# Antibody edits against a Myxococcota XRE family protein

The target was a putative transcriptional regulator, an XRE family protein from Myxococcota.

Target (residues written without a prefix): MPSYPLVVGAIMTAIPETIDARASTATAVARMSELDIRHLPVMAGDELVGILSQRDLERARAFLDSAPGVVGPNVGDLCTRTLLTVELDAPLDAVATQMADHKLGSALVLDEGELVGIVTNVDMYRCLADLVVQLQASQS

Starting Fv (heavy H: and light L:, each numbered sequentially): VH: QVQLQESGPGLVKPSETLSLTCAVSGHSITPHYRYGWIRQPPGRGLEWIGSIAGSDTTYTNPSLKSRATISVDTSKNQFSLKLNSVTAADTAVYYCARERASLRFFAYWGQGTLVTVSS VL: DIQLTQSPSFLSASVGDRVTIICRASQGIDFRLAWYQQKPGKAPKLLIYAADDLESGVPSRFSGSGSGTEFTLTISSLQPEDFATYYCQQSFSYPYTFGQGTKVEIK

Here is the predicted structure of the unmutated complex.
């Protein structure tokens, strides 16, 4: 049997670093590199407005390289605003299914309206690996 | 309705350990929030001592890193500060606080407790 | 460490005055600045976060502005309950640091 609760809160990255929607792409690149992460939730005040990926930043860089003299986008302009948000106690299998069905690389976890975590497809892979090990051990 | 309350001895002798506890109510200590200690010498400004995630990850001001230990006891819904080898310079009002989850600012504060370091 | 320097350190004002307090950071901190109010014998109270966002329950006469290295707290019409000490705080990087404070006194 699994050794931890089967809810998203058990496997999420808690207390994610976020970025202000007004921030520049340079700030976002620096934060992702410093923190060794590929996703940043985007905030306007305490409102979650989107998610920024390393891929979004790569596309923005390619655009600016091809269009010199154009004022570049800020983080809020680049972020993905179609979000999967789930509650802390959401069943893990439901969240994984939603991520797979909608081809989403992450889900954002809320507790009473506050952003408290992020779960990525990498977190899901780690969870799968752990569950397989535990399932194999329980067959002995 | 998150509430925090500091407790501990108000007087500590030099070279001894200052030990404080923050009781949290209206909210369960969990790994997805950070809980901090901030101090203020009488008539002076504020100094962040450190914070702990509701698990075991701590962040400590480098100026206090060798002397300060922050811990959590989820069974009592409390977190604690130990500050070793205190001197008169450690006399201050000590506040416990909870950070806002996504924004790293202290939205919820205890009332503070004065700790005096004196012989 | 990121140093925050507030100007002025002391300010004498009358009820109804417009009050402006400046916080300067020793390096860029983007929008990661908060303002706190502290009255004697009380804990600090969060007023403004993310440079210019008003905490719930804080009167609209308080406003913040700025980014990067310079930030301003403004009280548009000072009220009797606003006589207090004000602190800025950055959360851009550890260690979190506070400005030295600005005491706002009645004339």
């Amino acid at each position: 049997m699994p050794s931890y609760p089967l809810v998203v809160g058990a496997i999420m990255t808690a207390i994610p670093e976020t970025i202000d929607a007004r921030a520049s792409t340079a700030t976002a690149v620096a934060r992702m590199s410093e923190l060794d992460i590929r996703h940043l939730p985007v905030m306007a005040g305490d409102e979650l407005v989107g998610i920024l990926s390393q891929r979004d930043l790569e596309r923005a860089r390619a655009f600016l390289d091809s269009a010199p003299g154009v004022v570049g986008p800020n983080v809020g302009d680049l972020c993905t605003r179609t979000l999967l948000t789930v509650e802390l106690d959401a069943p893990l299998d439901a969240v994984a299914t939603q991520m797979a069905d909608h081809k989403l690389g992450s889900a954002l976890v809320l507790d009473e309206g506050e952003l408290v975590g992020i779960v990525t497809n990498v977190d899901m892979y780690r969870c799968l690996a752990d569950l397989v090990v535990q399932l194999q051990a329980s067959q002995s | 309705q998150v509430q925090l309350q500091e407790s501990g001895p108000g007087l500590v002798k030099p070279s001894e350990t200052l030990s404080l506890t923050c009781a949290v109510s209206g909210h369960s200590i969990t790994p997805h929030y950070r809980y901090g200690w901030i101090r203020q010498p009488p008539g002076r400004g504020l100094e962040w001592i450190g914070s702990i995630a509701g698990s075991d990850t701590t962040y400590t001001n480098p100026s206090l890193k060798s002397r300060a230990t922050i811990s959590v006891d989820t069974s009592k819904n409390q977190f604690s500060l130990k500050l070793n080898s205190v001197t008169a310079a450690d006399t201050a009002v000590y506040y416990c606080a909870r950070e806002r989850a996504s924004l790293r600012f202290f939205a919820y504060w205890g009332q503070g407790t004065l700790v005096t370091v004196s012989s | 460490d990121i140093q925050l320097t507030q100007s002025p350190s002391f300010l004498s004002a009358s009820v109804g005055d417009r009050v402006t307090i400046i916080c300067r950071a020793s390096q860029g901190i983007d929008f990661r600045l908060a303002w706190y109010q502290q009255k004697p014998g009380k804990a600090p109270k969060l007023l403004i976060y993310a440079a210019d966002d008003l905490e719930s329950g804080v009167p609209s006469r308080f406003s913040g502005s700025g980014s990067g290295t310079e930030f301003t707290l403004t009280i548009s019409s000072l009220q009797p309950e606003d006589f207090a000490t004000y602190y800025c705080q950055q959360s851009f990087s550890y260690p979190y640091t506070f400005g030295q404070g600005t005491k706002v006194e009645i004339k």

All structures and effects on binding described here were computed, not measured.

## Trial 1: H:A53->V + H:R100->F + L:F31->Y

These edits were expected to reduce affinity. In the parent, H:A53 in CDR-H2 grazed I15, H:R100 in CDR-H3 formed a salt bridge with D46, and L:F31 in CDR-L1 lay against D20 and R22. Phenylalanine could not replace that charge pair, but the variant could not be placed reliably, so its contacts were unknown.

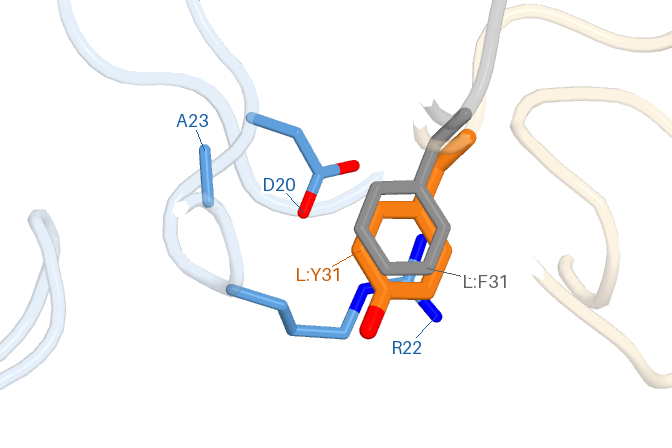
L:F31->Y near D20, R22 and A23, with the old side chain gray, the new one orange and target residues blue. Only one of the repeated predictions is pictured each time, with dashes for its possible hydrogen bonds; a bond that most other predictions lack is treated as absent in the text.

## Trial 2: L:F92->Y

Adding this hydroxyl in CDR-L3 was expected to enhance affinity. L:Y92 kept its backbone hydrogen bond to the helix residue R31 and also packed against it. That added contact plausibly explained the gain, and the variant became the parent.

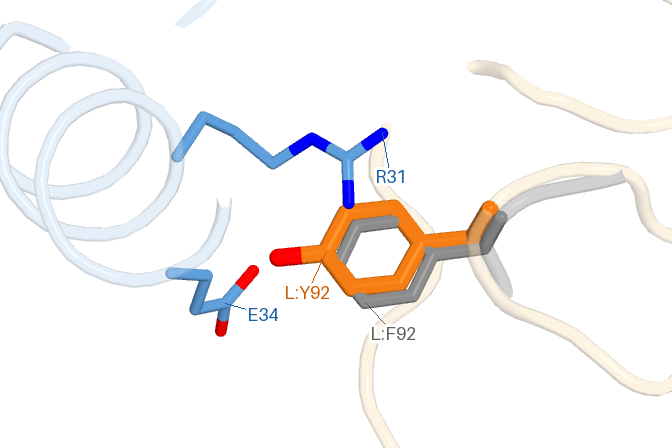
L:F92->Y beside R31 and E34.

## Trial 3: H:A101->V + L:F31->H

Reduced affinity was predicted for this pair, and it was dropped. H:V101 in CDR-H3 retained alanine's backbone bond to E114 and contact with V116, and additionally reached I15. L:H31 still rested on D20 and R22. These contacts did not explain the decline.

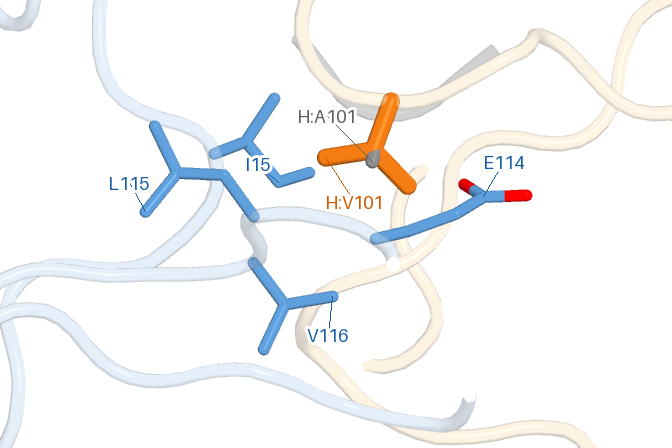
H:A101->V among I15, E114, L115 and V116.

## Trial 4: L:F31->Y + L:D52->R

The combination was expected to reduce affinity and was not kept. L:Y31 preserved the packing on D20 and R22, but in CDR-L2 the salt bridge from L:D52 to R22 gave way to two neighboring positive charges. Repulsion was the likelier cause.

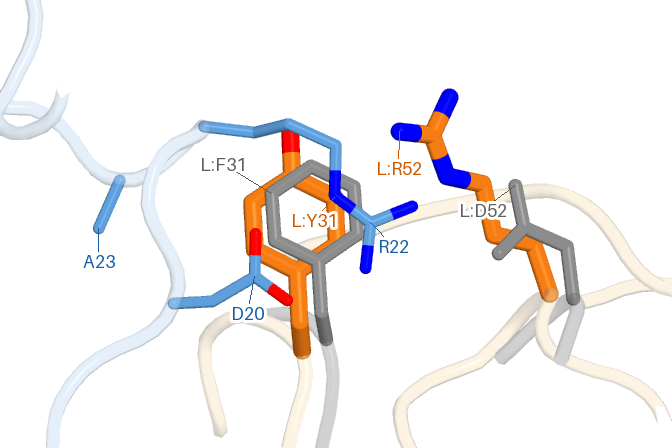
L:F31->Y and L:D52->R near D20, R22 and A23.

## Trial 5: H:A53->P + H:R100->S

Predicted affinity fell, leaving the parent unchanged. Proline at H:53 was as marginal against I15 as alanine had been. The short, neutral H:S100 lost the salt bridge to D46 and only brushed E114, which probably mattered more.

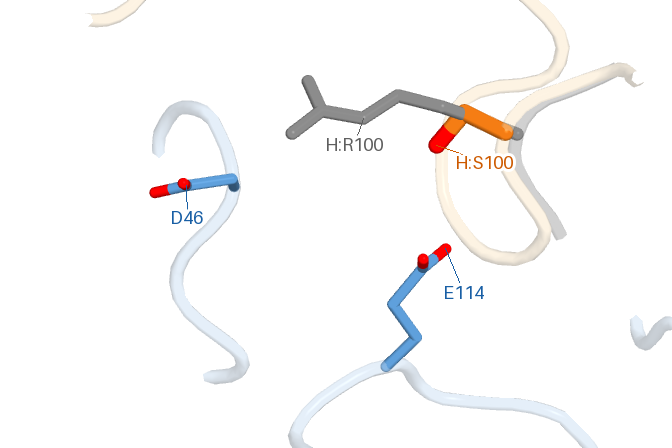
H:R100->S with D46 and E114.

## Trial 6: H:H32->F + H:S102->A + L:D53->N

Together these were expected to enhance affinity, and all were carried forward. H:F32 in CDR-H1 covered M12, L88 and V116 as histidine had, perhaps matching that hydrophobic patch better. H:A102 in CDR-H3 kept the backbone bond to T18 but lost contact with L115. L:N53 in CDR-L2 stayed on G45 while shedding a negative charge beside an acidic part of the target. No single edit could be credited.

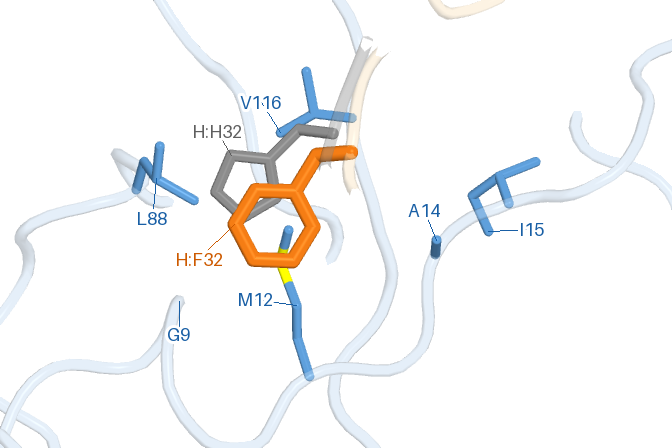
H:H32->F near G9, M12, A14, I15, L88 and V116.

## Trial 7: H:T30->L + L:I29->V + L:Y96->F

Affinity was expected to remain about the same, so the parent stood. None of the original residues, in CDR-H1, CDR-L1 and CDR-L3 respectively, touched the target steadily. Afterward only H:L30 reached it, skimming L88.

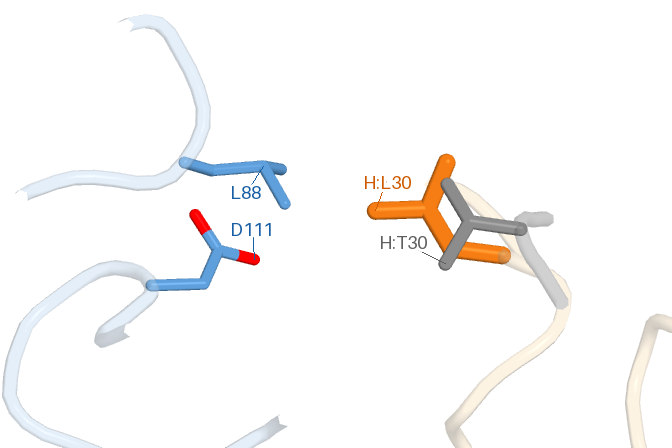
H:T30->L near L88 and D111.

## Trial 8: L:F31->V + L:A50->S

This pair was expected to reduce affinity and was discarded. L:V31 still met D20 but no longer R22, while L:S50 in CDR-L2 preserved the backbone bond to R22. Losing the ring against arginine may have outweighed a new contact between H:F32 and A14.

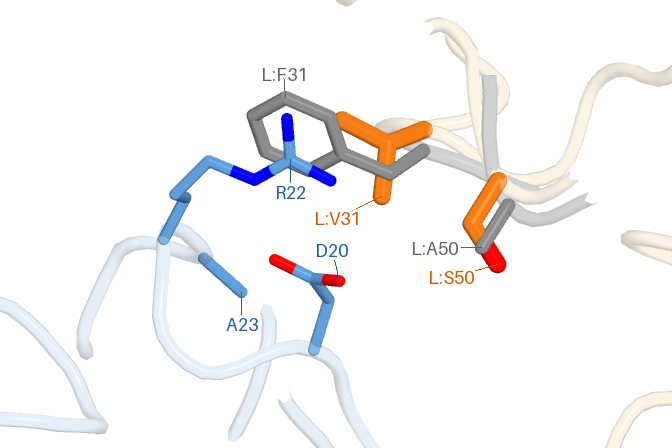
L:F31->V and L:A50->S beside D20, R22 and A23.

## Trial 9: H:L103->E + H:R104->H

A large reduction in affinity was predicted, and neither CDR-H3 edit was kept. H:L103 had packed on D46, whereas glutamate only grazed M43 and G45, possibly disfavored by the nearby acid. H:R104 had hydrogen-bonded to the backbone of I15 and P16. The shorter histidine lost those bonds and made only faint contact with the loop.

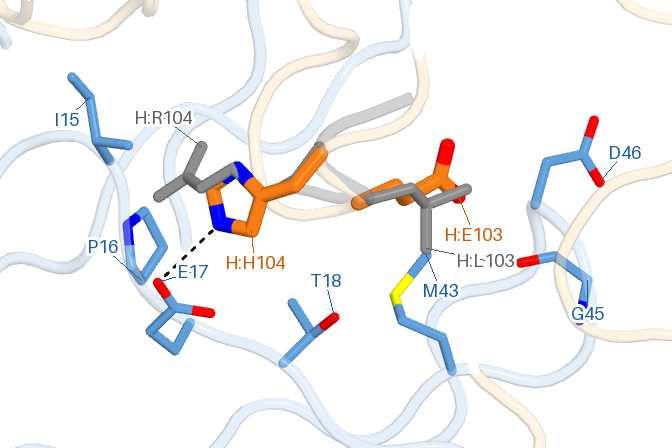
H:L103->E and H:R104->H with I15, P16, E17, T18, M43, G45 and D46.

## Trial 10: H:R104->Y + L:D30->N

These edits were expected to reduce affinity, and the parent was retained. H:Y104 bonded to the P16 backbone and packed on E17, but lost the bond to I15. In CDR-L1, L:N30 loosened aspartate's contact with A23 and T27. Either loss could have contributed, despite H:F32 gaining contact with A14.

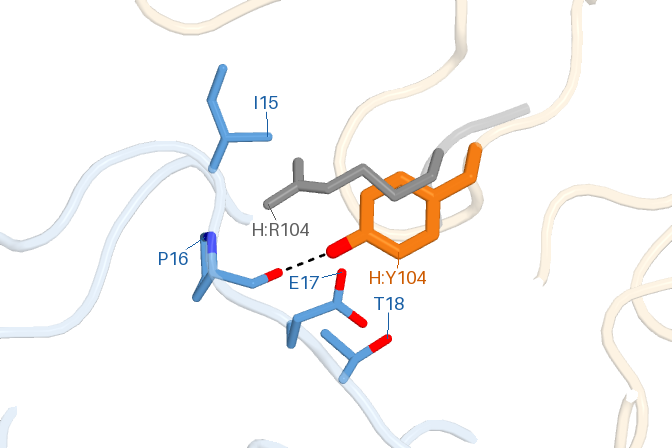
H:R104->Y along I15, P16, E17 and T18.

## Trial 11: H:F32->S + L:F31->G

Removing both rings was expected to reduce affinity sharply, and the variant was rejected. H:F32 had covered M12, L88 and V116, and L:F31 had covered D20 and R22. Such small replacements presumably left both patches exposed, although no dependable pose emerged to show it.

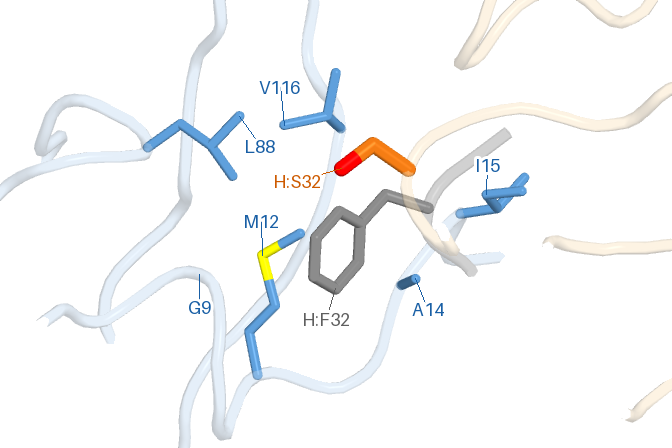
H:F32->S with G9, M12, A14, I15, L88 and V116.

## Trial 12: H:F32->Y + L:F31->Y + L:D52->N

Modelled affinity declined, so the parent remained. Both tyrosines preserved their predecessors' packing, and H:Y32 added a hydrogen bond to the G9 backbone. L:N52, however, held R22 through a hydrogen bond instead of a salt bridge. As in trial 4, the lost negative charge was a plausible cause, though the tyrosines may have had costs too.

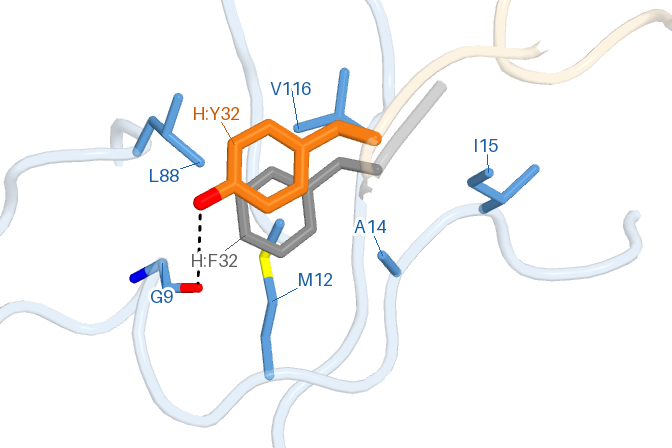
H:F32->Y near G9, M12, A14, I15, L88 and V116.

## Trial 13: H:F32->V + H:Y33->H + H:R100->F

This set was expected to reduce affinity and went no further. H:V32 kept L88 and V116 but fell short of M12. Its CDR-H1 neighbor H:H33 lost tyrosine's hydrogen bond to D111 and packing on V116. H:F100 traded the D46 salt bridge for a glancing contact with E114. Any of these losses might have counted.

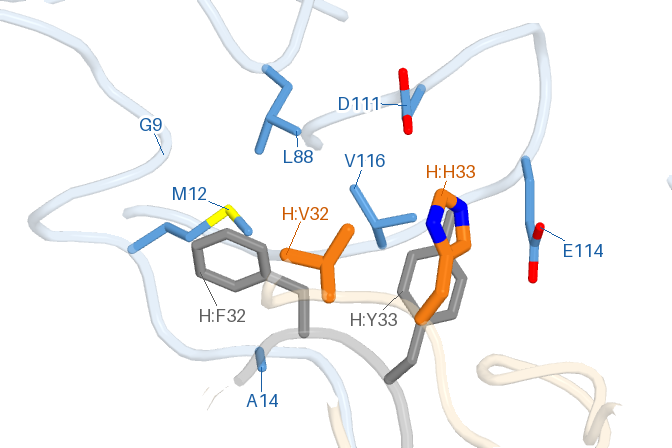
H:F32->V and H:Y33->H with G9, M12, A14, L88, D111, E114 and V116.

## Trial 14: H:Y33->L + L:Y49->M + L:D52->G

Computed affinity dropped steeply, and the edits were abandoned. H:L33 gave up D111 and V116 and only brushed E114. In the framework, L:M49 kept contact with D46 but lost G45. L:G52 had no side chain to pair with R22. The decline probably reflected several anchors weakening at once.

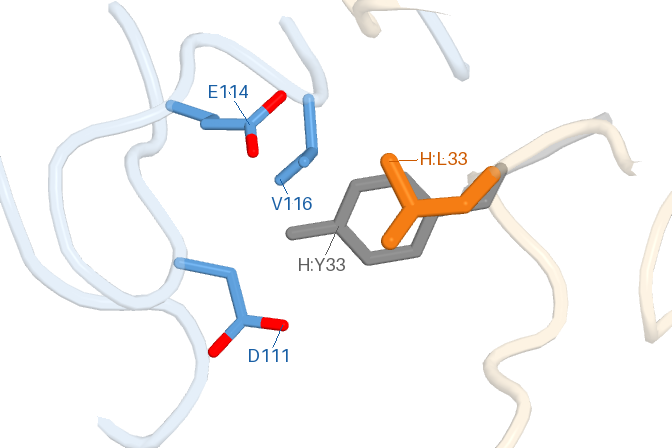
H:Y33->L near D111, E114 and V116.

## Trial 15: H:L103->Y + L:S93->R

This pair was expected to enhance affinity and became the parent. Where leucine had packed on D46, H:Y103 lay against D20, M43 and G45. It hydrogen-bonded to D20 and to the backbone of M43 and G45, while its own backbone bonded to T18. A ring with a polar tip seemed well suited to this site. In CDR-L3, L:R93 formed a salt bridge with E34, where serine had made no steady contact.

Nearby, H:R34 gained a bond to the P16 backbone, H:A102 exchanged its T18 bond for packing on M43, and L:Y49 switched from packing on D46 to bonding with its backbone. The two edits' contributions could not be separated.

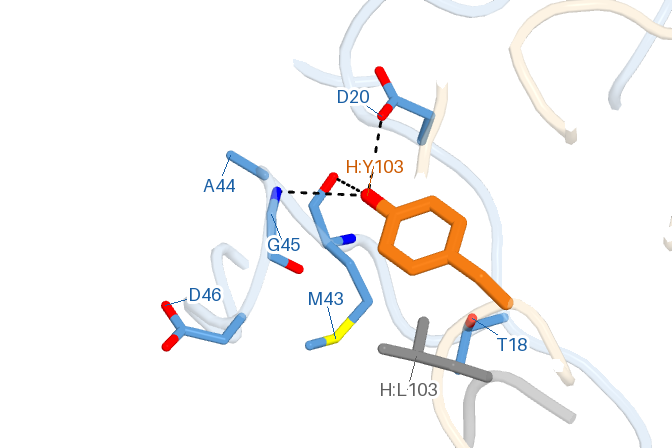
H:L103->Y among T18, D20, M43, A44, G45 and D46.

## Trial 16: L:N53->D + L:S91->Y

These changes were expected to reduce affinity and were not adopted. L:D53 kept its packing on G45 and added a bond to that backbone, but put a negative charge near D20, a likely penalty. L:Y91 in CDR-L3 lost serine's faint contact with R31. The T18 bond moved from H:Y103 back to H:A102, which left M43, and H:R34 lost its bond to P16.

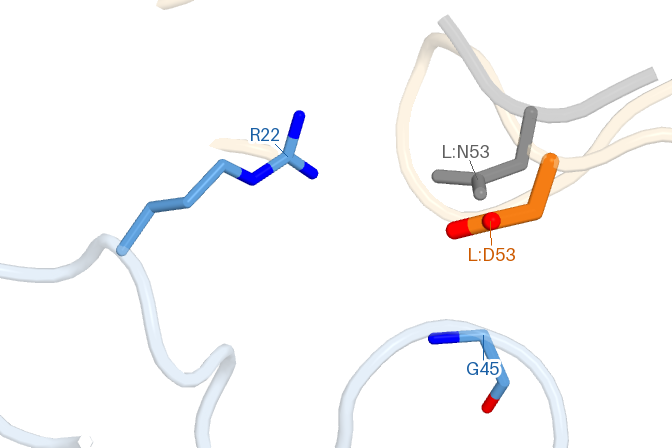
L:N53->D beside R22 and G45.

## Trial 17: H:T30->L

Tested alone, this edit was expected to leave affinity essentially unchanged, and it was not kept. Threonine had no steady contact and leucine again only grazed L88, apparently too little to matter.

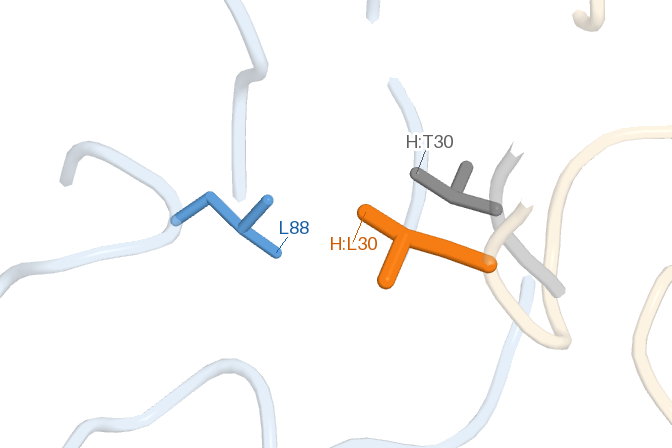
H:T30->L near L88.

## Final design

The best design came from trial 15 and carried H:H32->F + H:S102->A + H:L103->Y + L:D53->N + L:F92->Y + L:S93->R. It was expected to have much higher affinity than the start, with moderate confidence in the modelled interface.

Final sequence: VH: QVQLQESGPGLVKPSETLSLTCAVSGHSITPFYRYGWIRQPPGRGLEWIGSIAGSDTTYTNPSLKSRATISVDTSKNQFSLKLNSVTAADTAVYYCARERAAYRFFAYWGQGTLVTVSS VL: DIQLTQSPSFLSASVGDRVTIICRASQGIDFRLAWYQQKPGKAPKLLIYAADNLESGVPSRFSGSGSGTEFTLTISSLQPEDFATYYCQQSYRYPYTFGQGTKVEIK

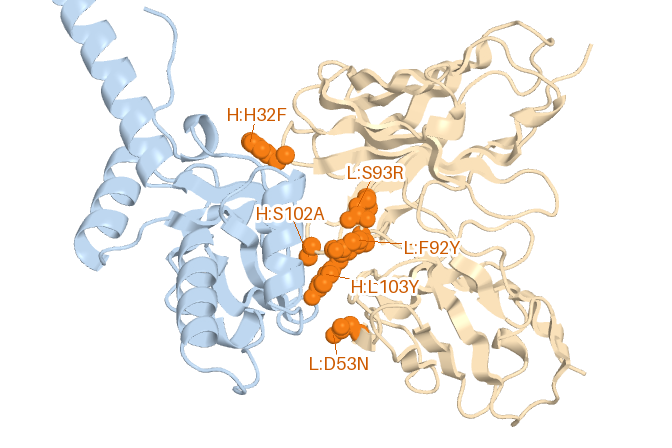
The final complex, with the target pale blue, the binder pale orange and side chains differing from the start as orange spheres.

## What the predictions favored

The predictions favored aromatic side chains across the interface: phenylalanine at H:32 on the hydrophobic patch around M12 and L88, and at L:31 over D20 and R22. Tyrosine was favored at H:33 toward D111, H:103 between D20 and the M43–G45 segment, L:49 by G45, and L:92 against R31. Only L:Y92 was a gain isolated by a single edit, so the other preferences were inferred from combinations.

The favored charges complemented the target, with L:D52 facing R22, L:R93 facing E34, and the unedited H:R98 and L:R32 facing E114 and E17. H:R104 suited the I15–P16 backbone. Every variant replacing H:R100 fared worse, although its D46 salt bridge was not among the final contacts.

The predictions argued against shrinking the contact rings, removing the charge at L:52, or placing like charges together, as with arginine at L:52 or an acid at L:53 or H:103. Leucine at the peripheral H:30 offered no predicted benefit.